Redesigning a helical minibinder against a bacterial chemoreceptor, swap by swap

The residue that stands out at this site is a phenylalanine, the one large aromatic on a target surface built mostly from alanine, isoleucine, leucine and valine. The target is a methyl-accepting chemotaxis protein from Bacteria, possibly a single domain of it. The binder is an 89-residue minibinder. Its long first helix covers most of the site, and its second helix and C-terminal tail add a few contacts. All structures and all effects on binding described here were computed with a model, not measured.

Target sequence: MRVISEIAGQTNLLAFNAEIEAARAGEHGIGFSVVAGEVRKLAERSSTAARDISRLIEESLVRIGMGTERAQAAQNAFSAIAASVGDTSTAIEVITRSALAQDEVARHIVTLIQELAATAHEPD
Starting binder: GKREEAEEKVEQMKEIWIELKKKKAMLKKSKKKQQKGFKVLEDIFGKEGVAEPKKASEKISDKLLKAAEKAVKKAEKVYLKLVEKLNNL

Folding the sequences together gives this model.
Amino acid sequence: MRVISEIAGQTNLLAFNAEIEAARAGEHGIGFSVVAGEVRKLAERSSTAARDISRLIEESLVRIGMGTERAQAAQNAFSAIAASVGDTSTAIEVITRSALAQDEVARHIVTLIQELAATAHEPD
Amino acid sequence: GKREEAEEKVEQMKEIWIELKKKKAMLKKSKKKQQKGFKVLEDIFGKEGVAEPKKASEKISDKLLKAAEKAVKKAEKVYLKLVEKLNNL
Repeated sequence: MRVISEIAGQTNLLAFNAEIEAARAGEHGIGFSVVAGEVRKLAERSSTAARDISRLIEESLVRIGMGTERAQAAQNAFSAIAASVGDTSTAIEVITRSALAQDEVARHIVTLIQELAATAHEPD
Repeated sequence: GKREEAEEKVEQMKEIWIELKKKKAMLKKSKKKQQKGFKVLEDIFGKEGVAEPKKASEKISDKLLKAAEKAVKKAEKVYLKLVEKLNNL
């Protein structure tokens, strides 16, 4: 479960950076700031949940005390859940980066459109 | 020129929108995988034994899907608005 805590930490940092960049963007960043803020809050909760889940899993494994087929099935299920959380982290990272990239590309396009409009109205 | 550069950037925006949709789909698949894993754990530990971590996982997955949906809708809106502005030049 260290992987889940690391993922939550990376997501929180990325969401925090997204909030900073969105604030710098002004009006164009307001919508992305809301999404980045939501991702940051979820990353914080994910970090807390990951620690709680890790502790609960460790306690459950100790209490089971197993060399049985049930202990093996439990380990396999924990591994599958952990791998799935890893997939979730990858998706969150891309979503956050894509939201930031979208804001940057949109600003670039607005600038180009403004320059095109200005050139079209200035006959030379 | 500047118009061709703007058209390239609008296409880049469309690619970002498509990538966001792909990752939203990935989050849905991940949620299903987690649900299957917890079902196995419920069979082993009983529903009460895994209720707390299962509930936390489902809550996080649902909130992340909502956030992804908002990001996809925003990307679509921004893309279509920029295409409209460029076409009106």

That phenylalanine is target Phe78, touched at the start by binder Leu41 and Phe45. At the middle of the site, binder Ser30 and Gln34 hydrogen-bond to target Ser84 and Thr88, while binder Lys33 and Lys2 form salt bridges with target Asp87 and Glu115. Each step below was compared with the working design, meaning the best one so far.

The first step combined four swaps on the binder's first helix, Lys23Met, Gln34Asn, Gly37Tyr and Leu41Trp, and is predicted to destabilize the complex. The working design stayed as it was. Leu41 had rested on target Ala74, Ala77 and Phe78, Lys23 on Ala91, Val94 and Ile95, and Gln34 had hydrogen-bonded to Thr88. The new side chains could not be placed reliably. Two large aromatics may have been too bulky for this alanine-rich stretch.

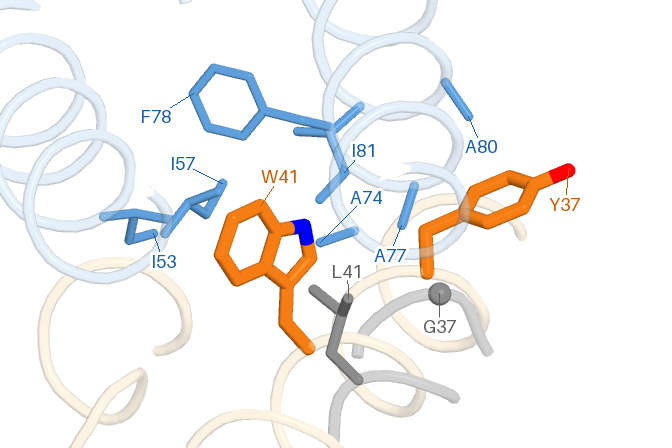
Binder swaps Leu41Trp and Gly37Tyr, with old side chains gray, new ones orange, and target residues including Ala74, Ala77, Phe78 and Ile81 blue. Dashes in these pictures mark polar contacts in a single prediction; the description keeps to bonds found in a majority of the models.

The next step paired Phe38Trp with Leu41Trp, and it too is predicted to destabilize the complex, so neither swap was kept. Phe38 had sat against target Ile81, one helical turn before Leu41 and its contacts with Ala74, Ala77 and Phe78. The modelled position of the tryptophans was too uncertain to read contacts from. Extra bulk is again a plausible reason, though the pair can't be separated.

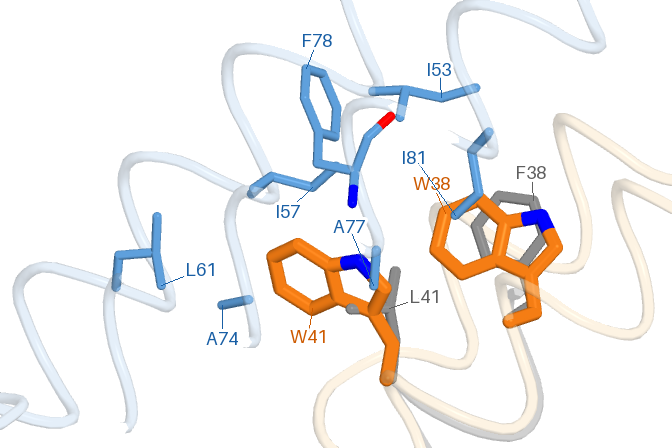
Binder swaps Leu41Trp and Phe38Trp near target Ala74, Ala77, Phe78 and Ile81.

Then came Lys2His, Leu27Ala, Ser30Lys and Leu86Glu together, predicted to strongly destabilize the complex. They were dropped. Lys2 had held a salt bridge with target Glu115, Leu27 had covered Thr88 and Ala91, and Ser30 had hydrogen-bonded to Ser84 and Thr88. Leu86, on the second helix, only grazed Ile113 and Leu116. The new contacts were not resolved. Histidine is mostly uncharged at neutral pH, so a weaker match to Glu115 may be part of the loss.

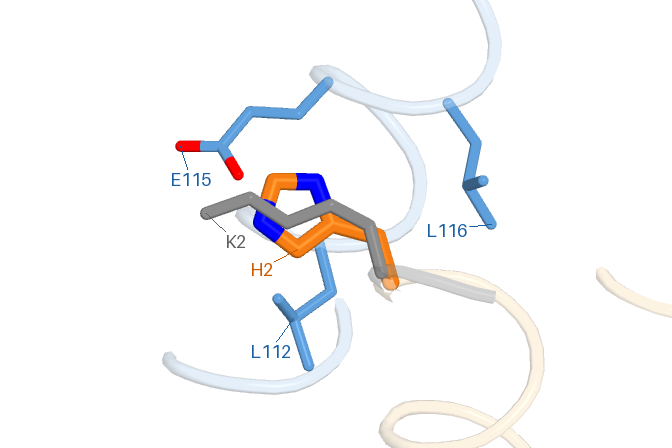
Binder swap Lys2His beside target Leu112, Glu115 and Leu116.

Another four-swap step, Gln34Trp, Leu41Arg, Ile44Phe and Leu82Phe, is also predicted to strongly destabilize the complex, and the working design was unchanged. Ile44 had touched target Ala73 and Ala74, and Leu82, on the second helix, had touched Ala106 and Ile109. No dependable placement came out for the replacements. Arginine at 41 would bring a charge to a nonpolar patch around Phe78, which is a likely contributor, but the step doesn't isolate it.

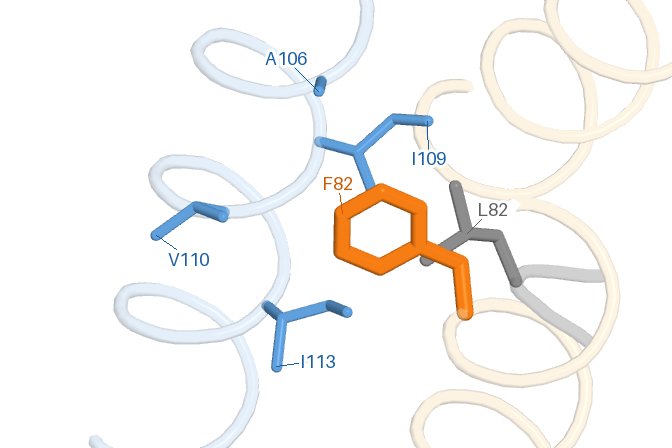
Binder swap Leu82Phe near target Ala106, Ile109, Val110 and Ile113.

Phe38Pro with Ala75Ile is predicted to strongly destabilize the complex, and was not carried forward. Phe38 had contacted target Ile81 from the first helix, while Ala75 on the second helix just met Gln102. The modelled interface was again too uncertain to interpret. Proline disrupts helices, so Phe38Pro probably disturbed more than one contact.

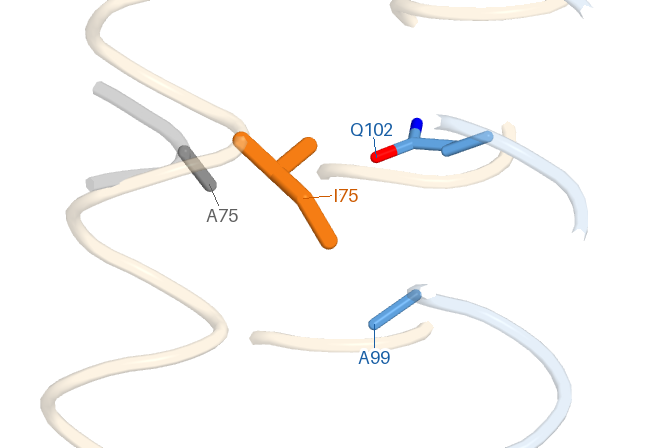
Binder swap Ala75Ile near target Ala99 and Gln102.

Pro53Gln and Lys63Glu, both on the second helix, are predicted to leave the stability of the complex about the same, so the working design stood. Neither original residue had a steady target contact. Gln53 now met target Asp52 and Ile53, and Glu63 touched Leu42 and formed a salt bridge with Arg45. Binder Phe38, Leu41 and Ile44 also picked up target Ile53, Ile57 and Met66 respectively, but Leu41 and Phe45 both lost Phe78. The gains and losses may simply have offset each other.

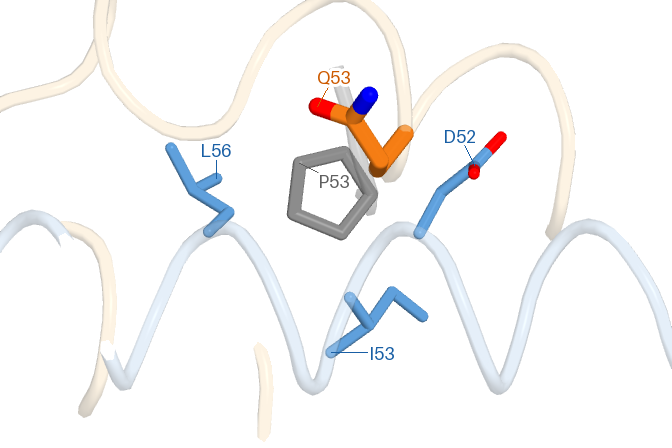
Binder swap Pro53Gln near target Asp52, Ile53 and Leu56.

Val10Ile and Lys23Ala, both on the first helix, are predicted to stabilize the complex, and both were carried into the working design. Ile10 kept Val10's contact with target Ile109, and Ala23 still touched Ala91, Val94 and Ile95. Binder Glu19 lost its contact with Val94. Removing a charge from a nonpolar patch may have helped at 23, but the two swaps were made together.

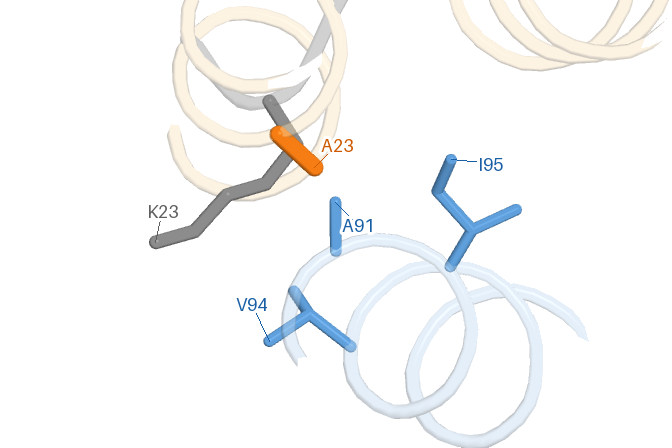
Binder swap Lys23Ala against target Ala91, Val94 and Ile95.

Glu19Asn on the first helix and Leu82Phe on the second are predicted to stabilize the complex further, and both were kept. Asn19 made the same marginal contact with target Val94 and Ser98 as Glu19 had. Phe82 held on to Ala106 and Ile109 and added Val110, while binder Gln12 lost Val105. The larger nonpolar ring at 82 is a reasonable explanation, and its presence in the earlier failed group evidently didn't rule it out.

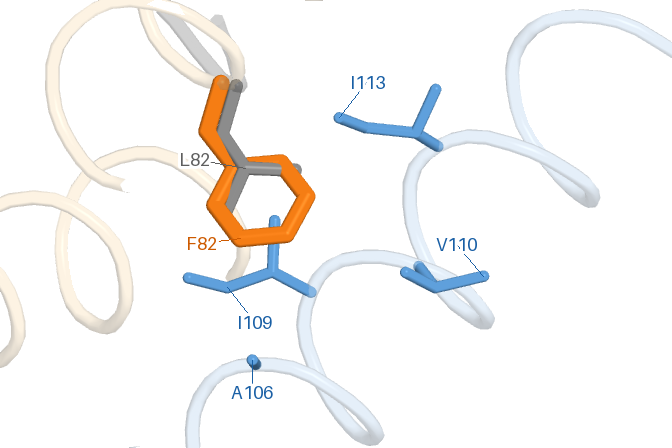
Binder swap Leu82Phe with target Ala106, Ile109, Val110 and Ile113.

Glu15Gln, Leu20Phe, Lys36Glu and Ala75Gly came next, and this group is also predicted to stabilize the complex. All four joined the working design. Positions 15 and 36 had no steady target contact before or after, and Gly75 met Gln102 as lightly as Ala75 had. Phe20 kept target Ile95 and Ser98 and gained Ala99, while binder Ile16 gained Val105. The bigger nonpolar side chain at 20 may account for some of the gain.

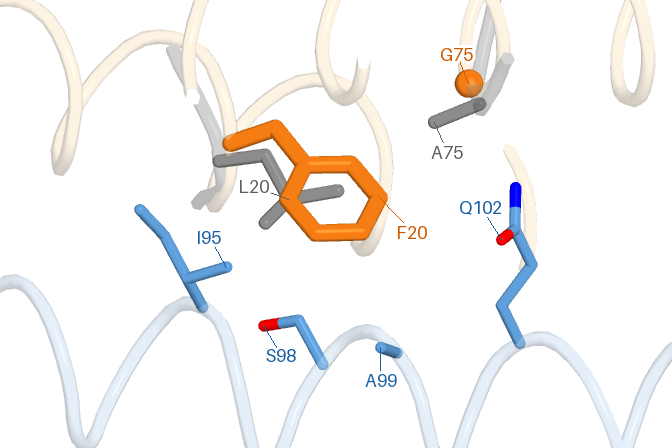
Binder swaps Leu20Phe and Ala75Gly near target Ile95, Ser98, Ala99 and Gln102.

Ile10Val, which undid an earlier swap, was tried with Ala67Ser and is predicted to make little difference to the complex. The working design kept Ile10 and Ala67. Val10 still touched target Ile109, and position 67 on the second helix had no steady target contact either way. Valine and isoleucine are both nonpolar and close in size, which fits the flat result.

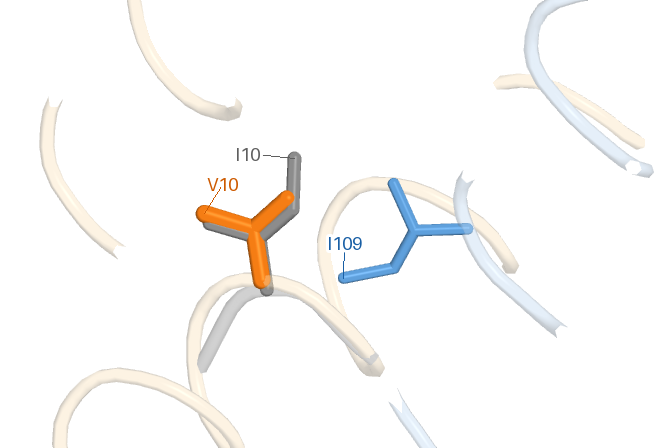
Binder swap Ile10Val against target Ile109.

Ala6Val and Lys33Arg, on the first helix, are predicted to leave the complex about as stable as before, and were not adopted. Val6 kept target Leu112 and added Ile113. Arg33 preserved the salt bridge with Asp87 but lost contact with Ser84, and binder Lys2 lost Leu116. Arginine carries the same positive charge as lysine, so a small effect at 33 is unsurprising.

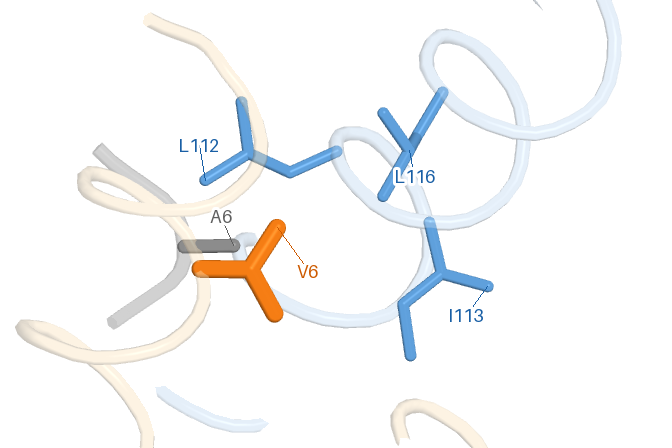
Binder swap Ala6Val near target Leu112, Ile113 and Leu116.

Arg3Leu with Ala68Trp is predicted to strongly destabilize the complex, so the working design stayed put. Trp68, on the second helix, made firmer contact with target Ile95 than Ala68 had, yet the whole binder shifted. Leu3 lost Leu116, and binder Lys2, Ala6 and Ile10 lost Leu116, Leu112 and Ile109. A new Lys9 hydrogen bond to His108 and a Phe82 contact with Ile113 didn't make up for it. Tryptophan's bulk may have forced the shift.

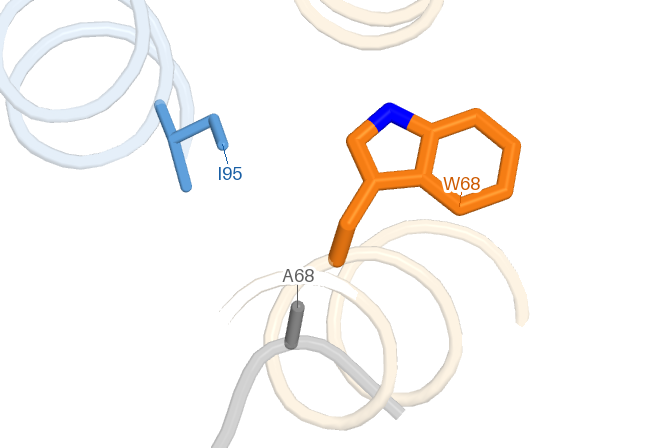
Binder swap Ala68Trp beside target Ile95.

Glu5Ala and Gln12Tyr, both on the first helix, are predicted to have no real effect on the complex, and were left out. Ala5 still touched target Leu112, and Tyr12 made a fuller contact with Val105 than Gln12 had. Binder Ile16 lost that same Val105, so one contact may have replaced another.

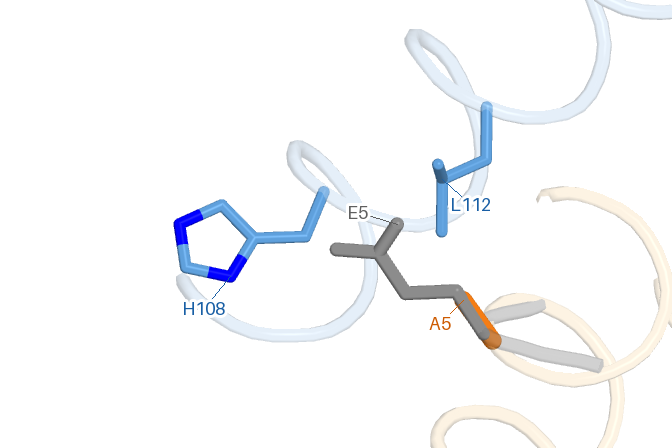
Binder swap Glu5Ala near target His108 and Leu112.

Gln15Glu, another reversal, was paired with Gly37Ala, and stability is predicted to stay level. The working design kept Gln15 and Gly37. Position 15 still had no steady target contact. Ala37 settled more fully against target Ala77 and Ile81, and binder Gln34 gained contact with Ser84. The contacts alone don't show why these additions brought no benefit.

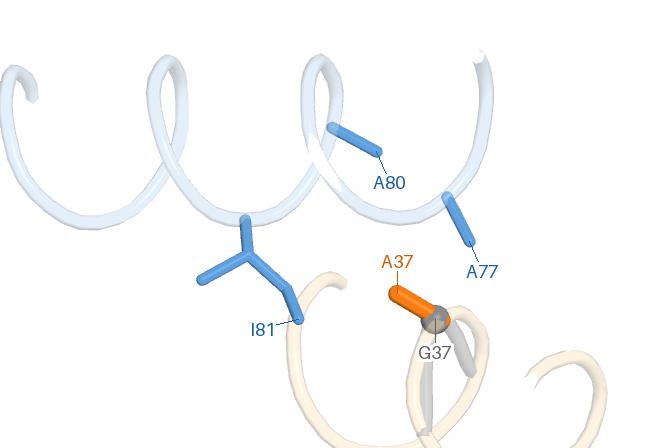
Binder swap Gly37Ala near target Ala77, Ala80 and Ile81, with the old binder laid onto the new pose.

Lys2Arg, Glu5Met, Lys33Met and Leu89Gln, taken together, are predicted to neither stabilize nor destabilize the complex noticeably, and none was adopted. Arg2 kept the salt bridge with target Glu115, and Met5 still met Leu112. Met33 gave up the salt bridge with Asp87 but stayed on Ser84. At the C-terminal tail, Gln89 lost Leu116 but hydrogen-bonded to the backbone of Ala117. That new bond may have balanced part of the lost nonpolar contact.

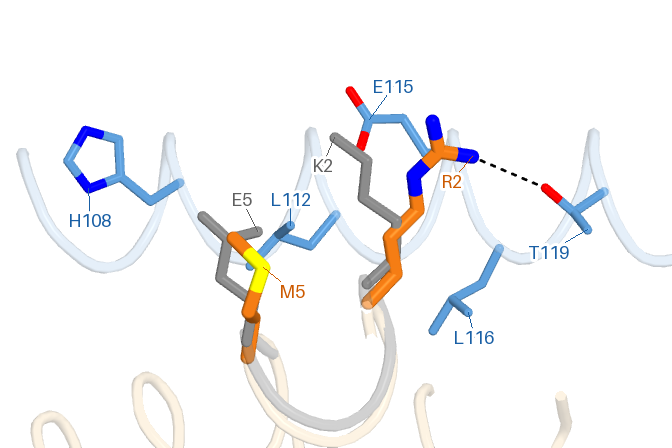
Binder swaps Lys2Arg and Glu5Met near target His108, Leu112, Glu115 and Leu116.

Ala23Val, Gly37Phe, Leu64Trp and Leu89Glu are predicted to strongly destabilize the complex, and the working design was retained. Val23 kept Ala23's contacts, Phe37 reached target Ala77, Ala80 and Ile81, and Trp64, on the second helix, touched Val39, Leu42 and Ile92 and hydrogen-bonded to Ser46. Glu89, however, kept only Ala117 of Leu89's three contacts, and binder Phe20 lost Ala99. A negative charge at the nonpolar tail site may have hurt, though the contacts don't explain so large a drop.

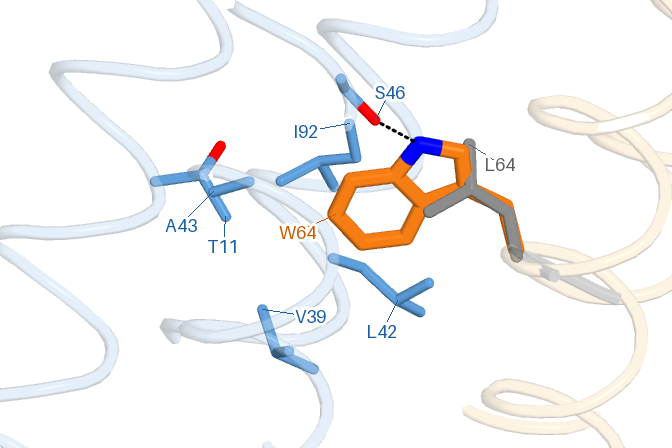
Binder swap Leu64Trp near target Val39, Leu42, Ser46 and Ile92, with the old binder laid onto the new pose.

Ile16Asp and Leu41Ile, on the first helix, are predicted to strongly destabilize the complex, and were rejected. Asp16 kept target Ser98 and Gln102 but lost Ala101 and Val105, and Ile41 lost Ala74. New hydrogen bonds from binder Glu5 to His108 and Asn19 to Ser98 didn't compensate. A charged side chain is a poor replacement for isoleucine on a largely nonpolar surface, which probably explains part of the result.

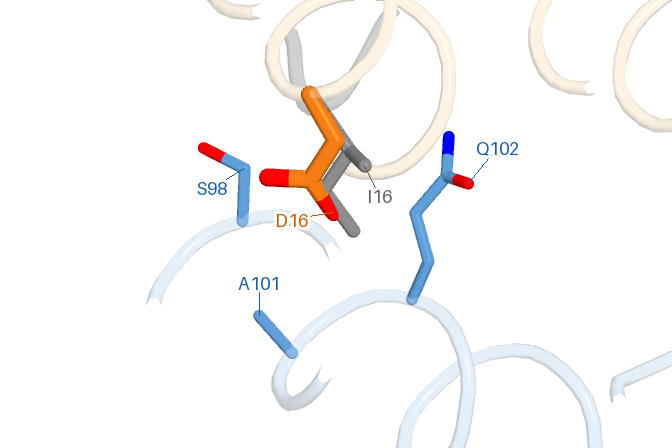
Binder swap Ile16Asp near target Ser98, Ala101 and Gln102, with the old binder laid onto the new pose.

That ended the series, leaving the design with Val10Ile, Glu15Gln, Glu19Asn, Leu20Phe, Lys23Ala, Lys36Glu, Ala75Gly and Leu82Phe as the overall best. It is predicted to strongly stabilize the complex relative to the start.

Final binder: GKREEAEEKIEQMKQIWINFKKAKAMLKKSKKKQQEGFKVLEDIFGKEGVAEPKKASEKISDKLLKAAEKAVKKGEKVYLKFVEKLNNL

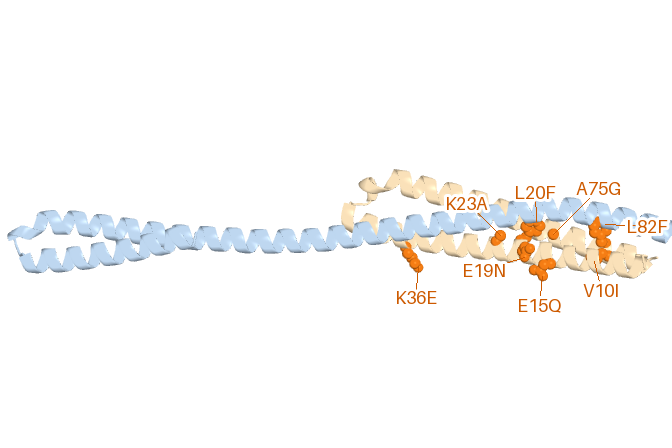
The whole final complex, target pale blue and binder pale orange, with side chains that differ from the start shown as orange spheres.

So what does this target want from a binder? The predictions favor a long helix with a nonpolar face: Ile10, Met13, Ile16, Phe20, Ala23, Leu27, Phe38, Leu41 and Ile44, supported by Phe82 from the second helix. Phenylalanine looks promising at 20 and 82, and small, uncharged alanine at 23, though each arrived with other swaps. At 10, valine and isoleucine look interchangeable. Leu41 is best left alone, since tryptophan, arginine and isoleucine all appeared only in losing groups.

Polar side chains have a narrower role. A lysine or arginine at 2 suits target Glu115, and Ser30 suits Ser84 and Thr88. The Asp87 salt bridge from position 33 seems optional, because methionine there came with no predicted loss. At 37, alanine was tolerated, while tyrosine and phenylalanine sat in losing groups. At 89, glutamine was tolerated, but glutamate came with a large loss. The predictions advise against acids on the nonpolar face, proline within the first helix, and bulky aromatics added just because they reach more of the target. Most swaps were tested in groups, so these are leads to test singly, and whether any of these designs binds is still unknown.